# Exploring a minibinder's interface with a YhcH/YjgK/YiaL protein

The target is a YhcH/YjgK/YiaL family protein from Aminobacterium.

Target sequence: MILIFDMLNNASTYFCLGERFRKAFEFLDNLIPASLENGKYEIDGPSVFAIIQSATTKPKEAQVWEAHKKYADIQCLLSGEEWLGYAPLKTMEEALAYDAVRDFALYDGDGEYFQTKPGMFVIFFPHDVHKGCITQMRPARIRKIVVKVELP

The site spans a short helix at Glu61 and Ala62, neighbouring loops, and strands carrying Glu93 to Leu96 and Leu106 to Asp108. A 90-residue minibinder faces it with its second and third helices.

Starting binder: GPEADKAVADMFALIDQQEAEMDELFKNSAEEAKAFVKERFGWHRQVVGFIRELAKNDPKDAIKEVAKAKKRLQRDMRKFVRAHRRAQRQ

Predicted structure:
Amino acid sequence: MILIFDMLNNASTYFCLGERFRKAFEFLDNLIPASLENGKYEIDGPSVFAIIQSATTKPKEAQVWEAHKKYADIQCLLSGEEWLGYAPLKTMEEALAYDAVRDFALYDGDGEYFQTKPGMFVIFFPHDVHKGCITQMRPARIRKIVVKVELP
Amino acid sequence: GPEADKAVADMFALIDQQEAEMDELFKNSAEEAKAFVKERFGWHRQVVGFIRELAKNDPKDAIKEVAKAKKRLQRDMRKFVRAHRRAQRQ
């Protein structure tokens, strides 16, 4: 499965990906963003959890390419403006070997960039090398949620 | 461990040294070229930052990753020098 980029109001189309994805999208649908603080939220124990965080965007060259093996990411922008980067794993060079404790590896190479907006989501699967927290303008604050969905 | 910590510290110092050399080389270059070089050094520092975290749990792997990071930095230095020479000839 490769990159999915769509509107949250189409989330039911993706329930076929499995029960853990359904739970993740149900959490996102029921989210009251202004009422939740930054932090980690369990949705289904360690199998599905969300991280709500704030960050300052940087130029794309300053951000690192990463991928995960154990979890897929569902990323949603809550406020601000964010660009994401994407590249297929087979086109990238390893920059840091996979860390099984933290579930990530780093890569070097080039890819495609696209802007997200509140109301959209992106799913990154293990073969989707990605960057986040990018601006094409000046650094600015964003607030985002990442739902980690454990893959079988 | 102390060996991995020293390797990481030496790697950060190497990045600083190489950046100073490239700042001098590119001092009269276009602002876009200067910015790209600066941001690429930022990238190298971020990767070494991840290696520093790795060193807390697996110092032997961190030492191996520092060696790879050093080779990657050297490759970028060669690319920067080549790009600068090409721009000088045009």
């Amino acid at each position: 499965m490769i990159l999915i980029f769509d509107m949250l109001n189409n989330a039911s189309t993706y329930f076929c990906l499995g029960e853990r994805f359904r739970k993740a999208f149900e959490f996102l649908d029921n989210l009251i963003p202004a009422s939740l603080e930054n932090g980690k939220y369990e949705i289904d124990g360690p199998s599905v959890f969300a991280i709500i965080q704030s960050a300052t965007t940087k130029p794309k060259e300053a951000q690192v390419w990463e991928a995960h093996k154990k979890y897929a990411d569902i990323q949603c922008l809550l406020s601000g403006e964010e660009w994401l980067g994407y590249a297929p794993l087979k086109t990238m060079e390893e920059a840091l070997a996979y860390d099984a404790v933290r579930d990530f590896a780093l890569y070097d190479g080039d890819g495609e960039y696209f802007q997200t907006k509140p109301g959209m989501f992106v799913i990154f699967f293990p073969h989707d090398v990605h960057k986040g927290c990018i601006t094409q303008m000046r650094p600015a604050r964003i607030r985002k949620i990442v739902v980690k969905v454990e893959l079988p | 461990g102390p060996e991995a910590d020293k390797a990481v510290a030496d790697m950060f110092a190497l990045i600083d040294q190489q950046e100073a050399e490239m700042d001098e080389l590119f001092k009269n270059s276009a602002e876009e070229a200067k910015a790209f070089v600066k941001e690429r050094f930022g990238w190298h520092r971020q990767v070494v930052g991840f290696i520093r975290e790795l060193a807390k749990n697996d110092p032997k792997d961190a030492i191996k990753e520092v060696a790879k990071a050093k080779k990657r930095l050297q490759r970028d230095m060669r690319k920067f020098v080549r790009a600068h020479r090409r721009a000088q000839r045009q």

All structures and outcomes here are computed predictions, with no binding measurements behind them. Each candidate modifies the best binder so far, called the working design.

## Methionine in place of Arg72

Arg72, on the binder's third helix, rests against target Ala95 and hydrogen-bonds to its backbone. What does methionine here do to predicted affinity?

Nothing meaningful, so arginine stays. Methionine keeps the packing without the hydrogen bond, suggesting that the bond adds little.

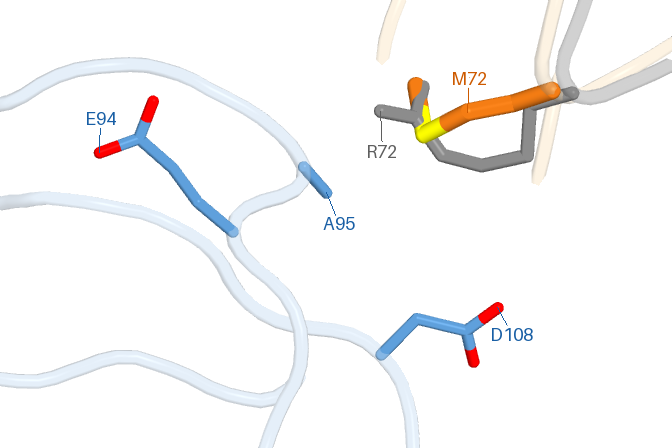
Methionine (orange) in place of Arg72 (gray), with target Glu94, Ala95 and Asp108 in blue. Here and below, any dashes link polar atoms that lie close in one sampled model; the text counts only contacts that most of the models share.

## Phenylalanine in place of Glu39, methionine in place of Phe50

On the second helix, Glu39 touches target Glu61, while Phe50 nestles among target Val64, Leu96, Phe104 and Leu106. Would this candidate bind less well than the working design?

Yes, far less well in the prediction. Neither new side chain can be placed reliably, and their effects cannot be separated.

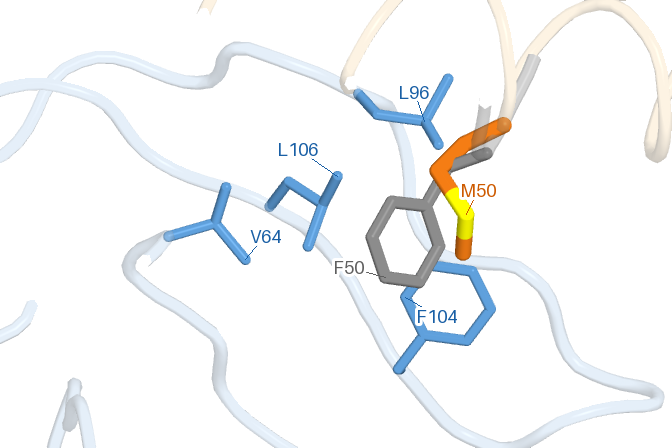
Methionine in place of Phe50, with target Val64, Leu96, Phe104 and Leu106.

## Tryptophan in place of Phe50

How does binding shift, if at all, when tryptophan alone replaces Phe50 against that hydrophobic patch?

Predicted binding shifts sharply downward. No dependable bound structure emerges, though the larger ring may simply not fit.

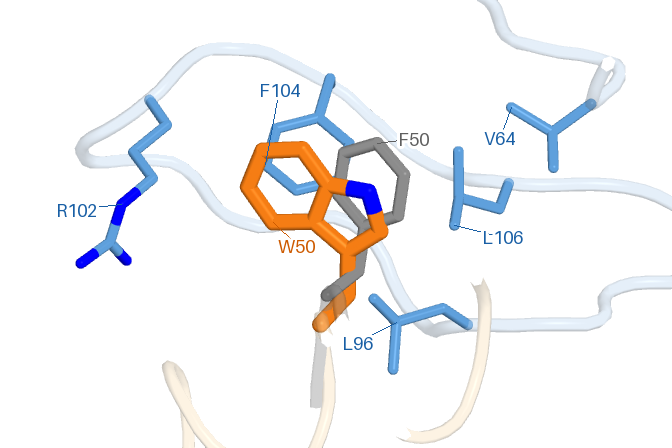
Tryptophan in place of Phe50, with target Val64, Leu96, Phe104 and Leu106.

## Phenylalanine in place of Glu39, leucine in place of Glu65

Glu39 meets target Glu61, and Glu65, on the third helix, meets target Leu96. True or false: this candidate binds less tightly than the working design.

True, by a wide predicted margin, and its contacts are uncertain. Both candidates carrying Phe39 fare badly, but neither isolates it.

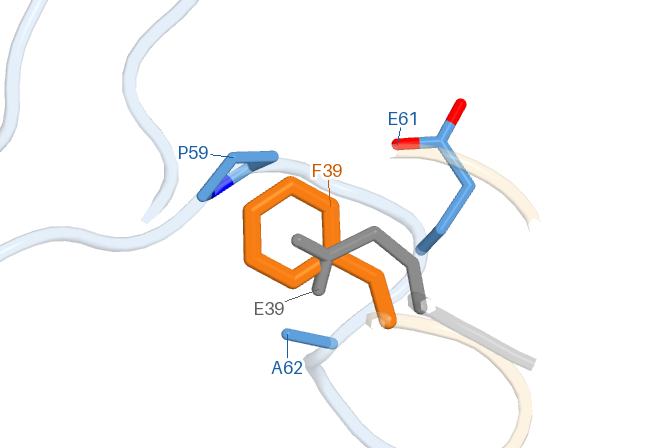
Phenylalanine in place of Glu39, with target Pro59, Glu61 and Ala62.

## Phenylalanine in place of Leu54

Leu54, on the second helix, grazes target Asp99. Is phenylalanine likely to strengthen binding?

No, it is predicted to weaken it. The ring lies against Asp99, and binder Glu65 gains a hydrogen bond to the backbone of target Ala97. These added contacts do not explain the decline.

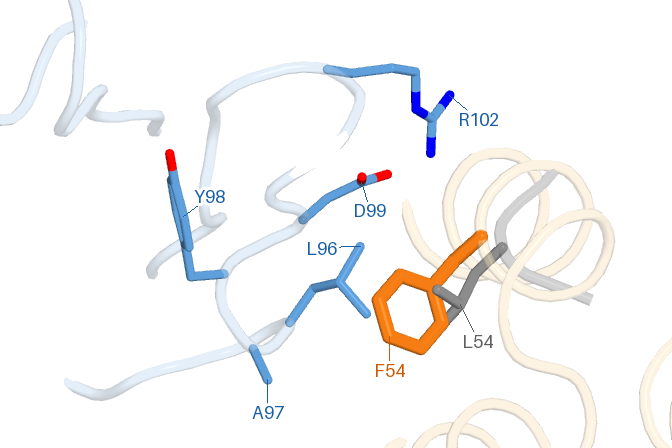
Phenylalanine in place of Leu54, with target Ala97, Asp99 and Arg102.

## Leucine in place of Trp43, asparagine in place of Arg75

Trp43, on the second helix, covers target Val64, Ala95 and Asp108. Arg75, on the third, forms a salt bridge with target Glu93. Does this pair of substitutions deserve priority?

No, predicted binding falls, and the binder's placement is unclear. Losing the broad ring, the charge, or both could be responsible.

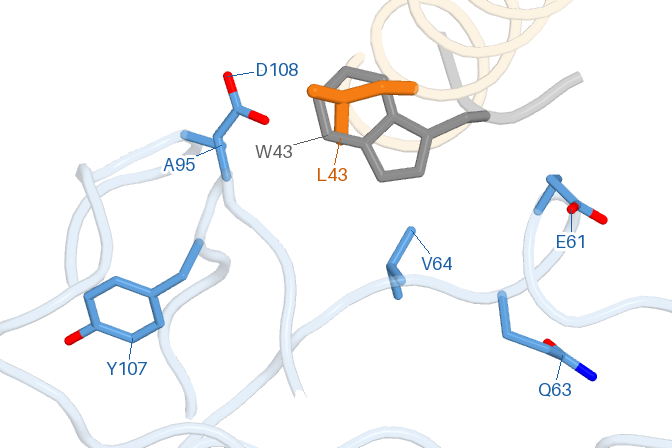
Leucine in place of Trp43, with target Val64, Ala95 and Asp108.

## Tyrosine in place of Arg40

Arg40, on the second helix, makes a salt bridge with target Asp108. What does tyrosine do to affinity?

It greatly lowers the computed affinity. The new geometry is unresolved, but a neutral ring cannot replace the charge pairing, which probably matters.

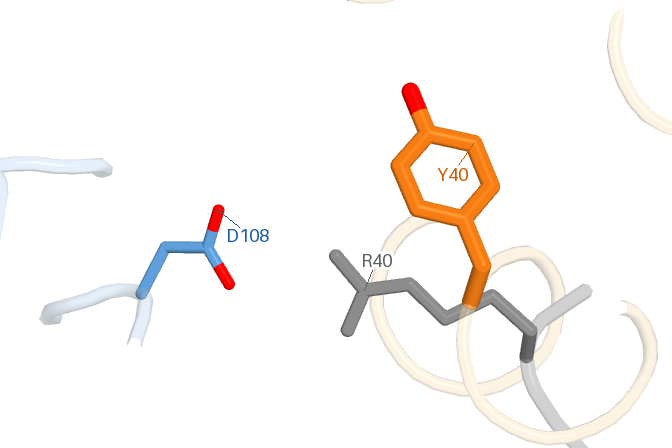
Tyrosine in place of Arg40, with target Asp108.

## Methionine in place of Phe36

Phe36, also on the second helix, leans on target Glu61. Would a methionine version bind less well?

No, it is predicted to bind better, and Met36 enters the working design. It makes no lasting target contact, so the benefit may come from removing a bulky ring beside a carboxylate that prefers water.

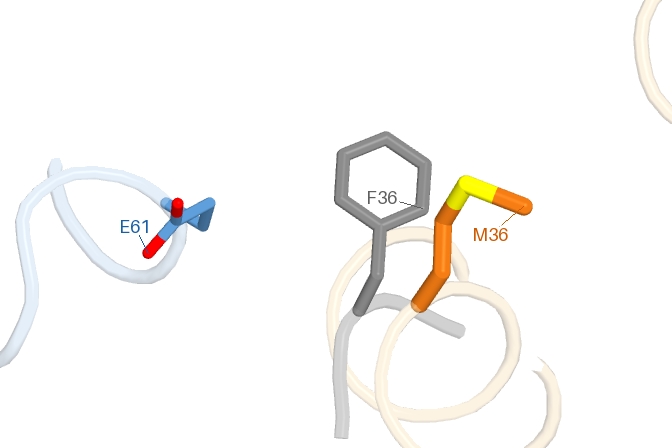
Methionine in place of Phe36, with target Glu61.

## Aspartate in place of Leu54

Leu54 now brushes target Asp99 and Arg102. Which way, if any, does aspartate move binding?

Steeply downward, as modelled. Its negative charge lands near that of Asp99, making repulsion a likely cause.

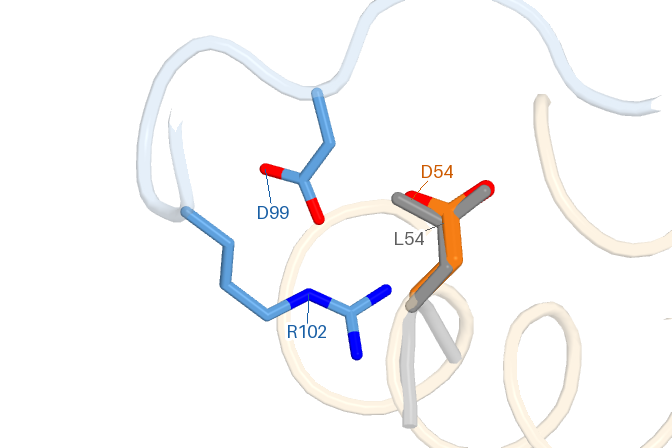
Aspartate in place of Leu54, with target Asp99 and Arg102.

## Isoleucine in place of Glu39

Binder Glu39 still sits against target Glu61. True or false: isoleucine here loosens binding.

False; predicted binding tightens, and Ile39 is carried forward. It contacts target Glu61 and Ala62, while binder Met36 settles against Glu61. A compact, branched side chain plausibly improves the fit while removing one acid from beside another.

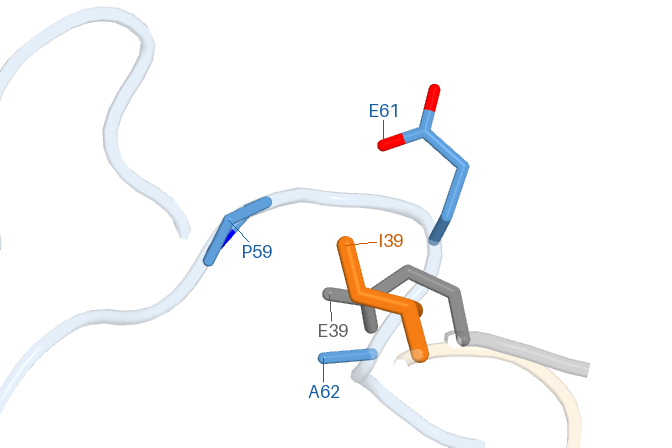
Isoleucine in place of Glu39, with target Pro59, Glu61 and Ala62.

## Tyrosine in place of Phe50

In this working design, Phe50 touches target Leu96, Phe104 and Leu106. Is tyrosine likely to strengthen binding?

No, the prediction is about neutral, and phenylalanine stays. Tyrosine keeps the same partners, suggesting that the patch suits a six-membered ring and tolerates an added hydroxyl.

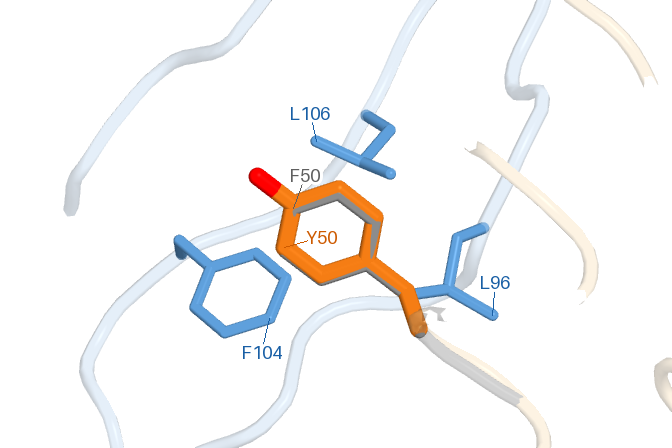
Tyrosine in place of Phe50, with target Leu96, Phe104 and Leu106.

## Isoleucine in place of Arg40

Binder Arg40 pairs with target Asp108. Should isoleucine here be a priority when choosing binders to make?

No, expected binding drops substantially. Ile40 only skims target Glu61, and binder Trp43 loses contact with target Ala95 and Asp108. Binder Arg75 picks up a salt bridge to Asp108, apparently without making up the loss.

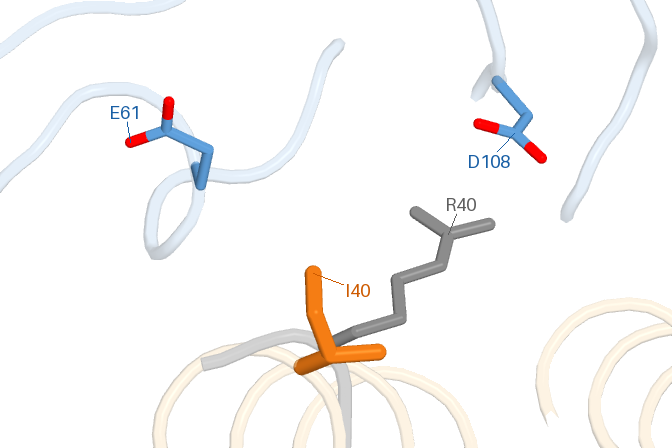
Isoleucine in place of Arg40, with target Glu61 and Asp108.

## Lysine in place of Met36, threonine in place of Asn57

Met36 rests on target Glu61, while Asn57, at the end of the second helix, just reaches target Arg102. What do these substitutions do to affinity?

They raise predicted affinity, and both join the working design. Thr57 hydrogen-bonds to Arg102, Lys36 has no stable target partner, and binder Phe50 lets go of target Leu96. The new bond may help, as may positive charge near an acidic surface, but neither substitution is tested alone.

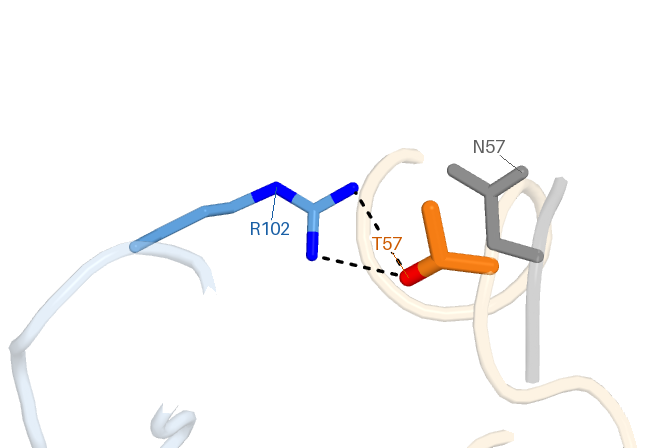
Threonine in place of Asn57, with target Arg102.

## Lysine in place of Trp43, methionine in place of Ile51

Trp43 spans target Val64, Ala95 and Asp108, and Ile51, on the same helix, touches target Leu96. Would this candidate bind less well?

Yes, predicted binding is much weaker. Met51 still reaches Leu96, but Lys43 lies near the positive target Lys131. Binder Ile39 loses target Ala62, although binder Glu65 and Arg72 gain contacts with target Ala97 and Glu94, respectively. Lost ring packing and repulsion are plausible causes, though methionine could contribute.

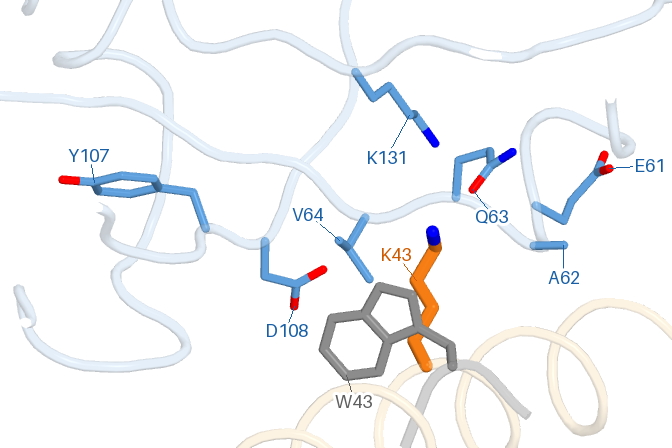
Lysine in place of Trp43, with target Val64, Asp108 and Lys131.

## Lysine in place of Arg40

How does binding shift, if at all, when lysine replaces the arginine that bridges to target Asp108?

It shifts far downward in the prediction. Lys40 finds no persistent contact, while binder Arg75 pairs with Asp108 and binder Phe50 regains target Leu96. Charge alone seems insufficient; arginine's reach and forked hydrogen-bonding tip probably matter.

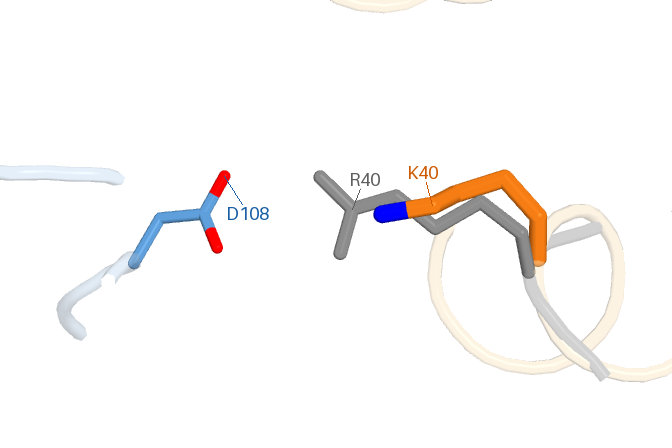
Lysine in place of Arg40, with target Asp108.

## What this target wants from a binder

The best design carries Lys36, Ile39 and Thr57, and is predicted to bind far better than the start.

Final binder: GPEADKAVADMFALIDQQEAEMDELFKNSAEEAKAKVKIRFGWHRQVVGFIRELAKTDPKDAIKEVAKAKKRLQRDMRKFVRAHRRAQRQ

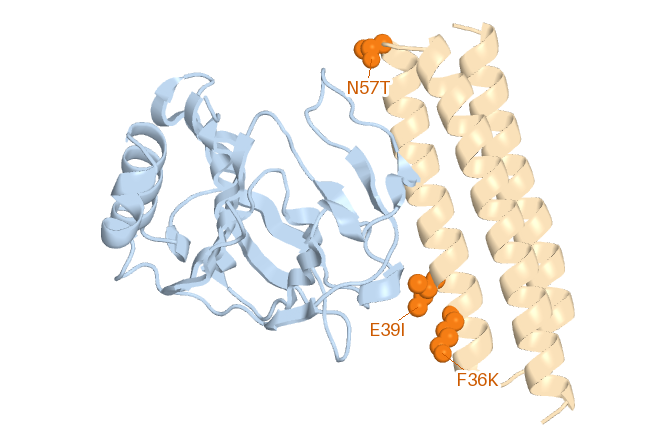
The final complex, with the target pale blue, the binder pale orange, and side chains that differ from the start as orange spheres.

At the centre of the binder's second helix, the predictions favor arginine at 40 for target Asp108, and phenylalanine or tyrosine at 50 for target Phe104 and Leu106. They also support keeping Trp43 over target Val64, although it is only replaced in paired substitutions.

Toward the edges, they favor isoleucine at 39, leucine at 54, and a flexible side chain at 36, with Lys36 and Thr57 together doing best. On the third helix, Lys68 and Arg75 meet target Glu94 and Glu93, though their individual contributions are untested, and position 72 tolerates methionine.

The predictions argue against replacing Arg40, even with lysine, enlarging the ring at 50, or putting phenylalanine or aspartate at 54. Phenylalanine at 39 and lysine at 43 are also suspect, on the less direct evidence of paired substitutions.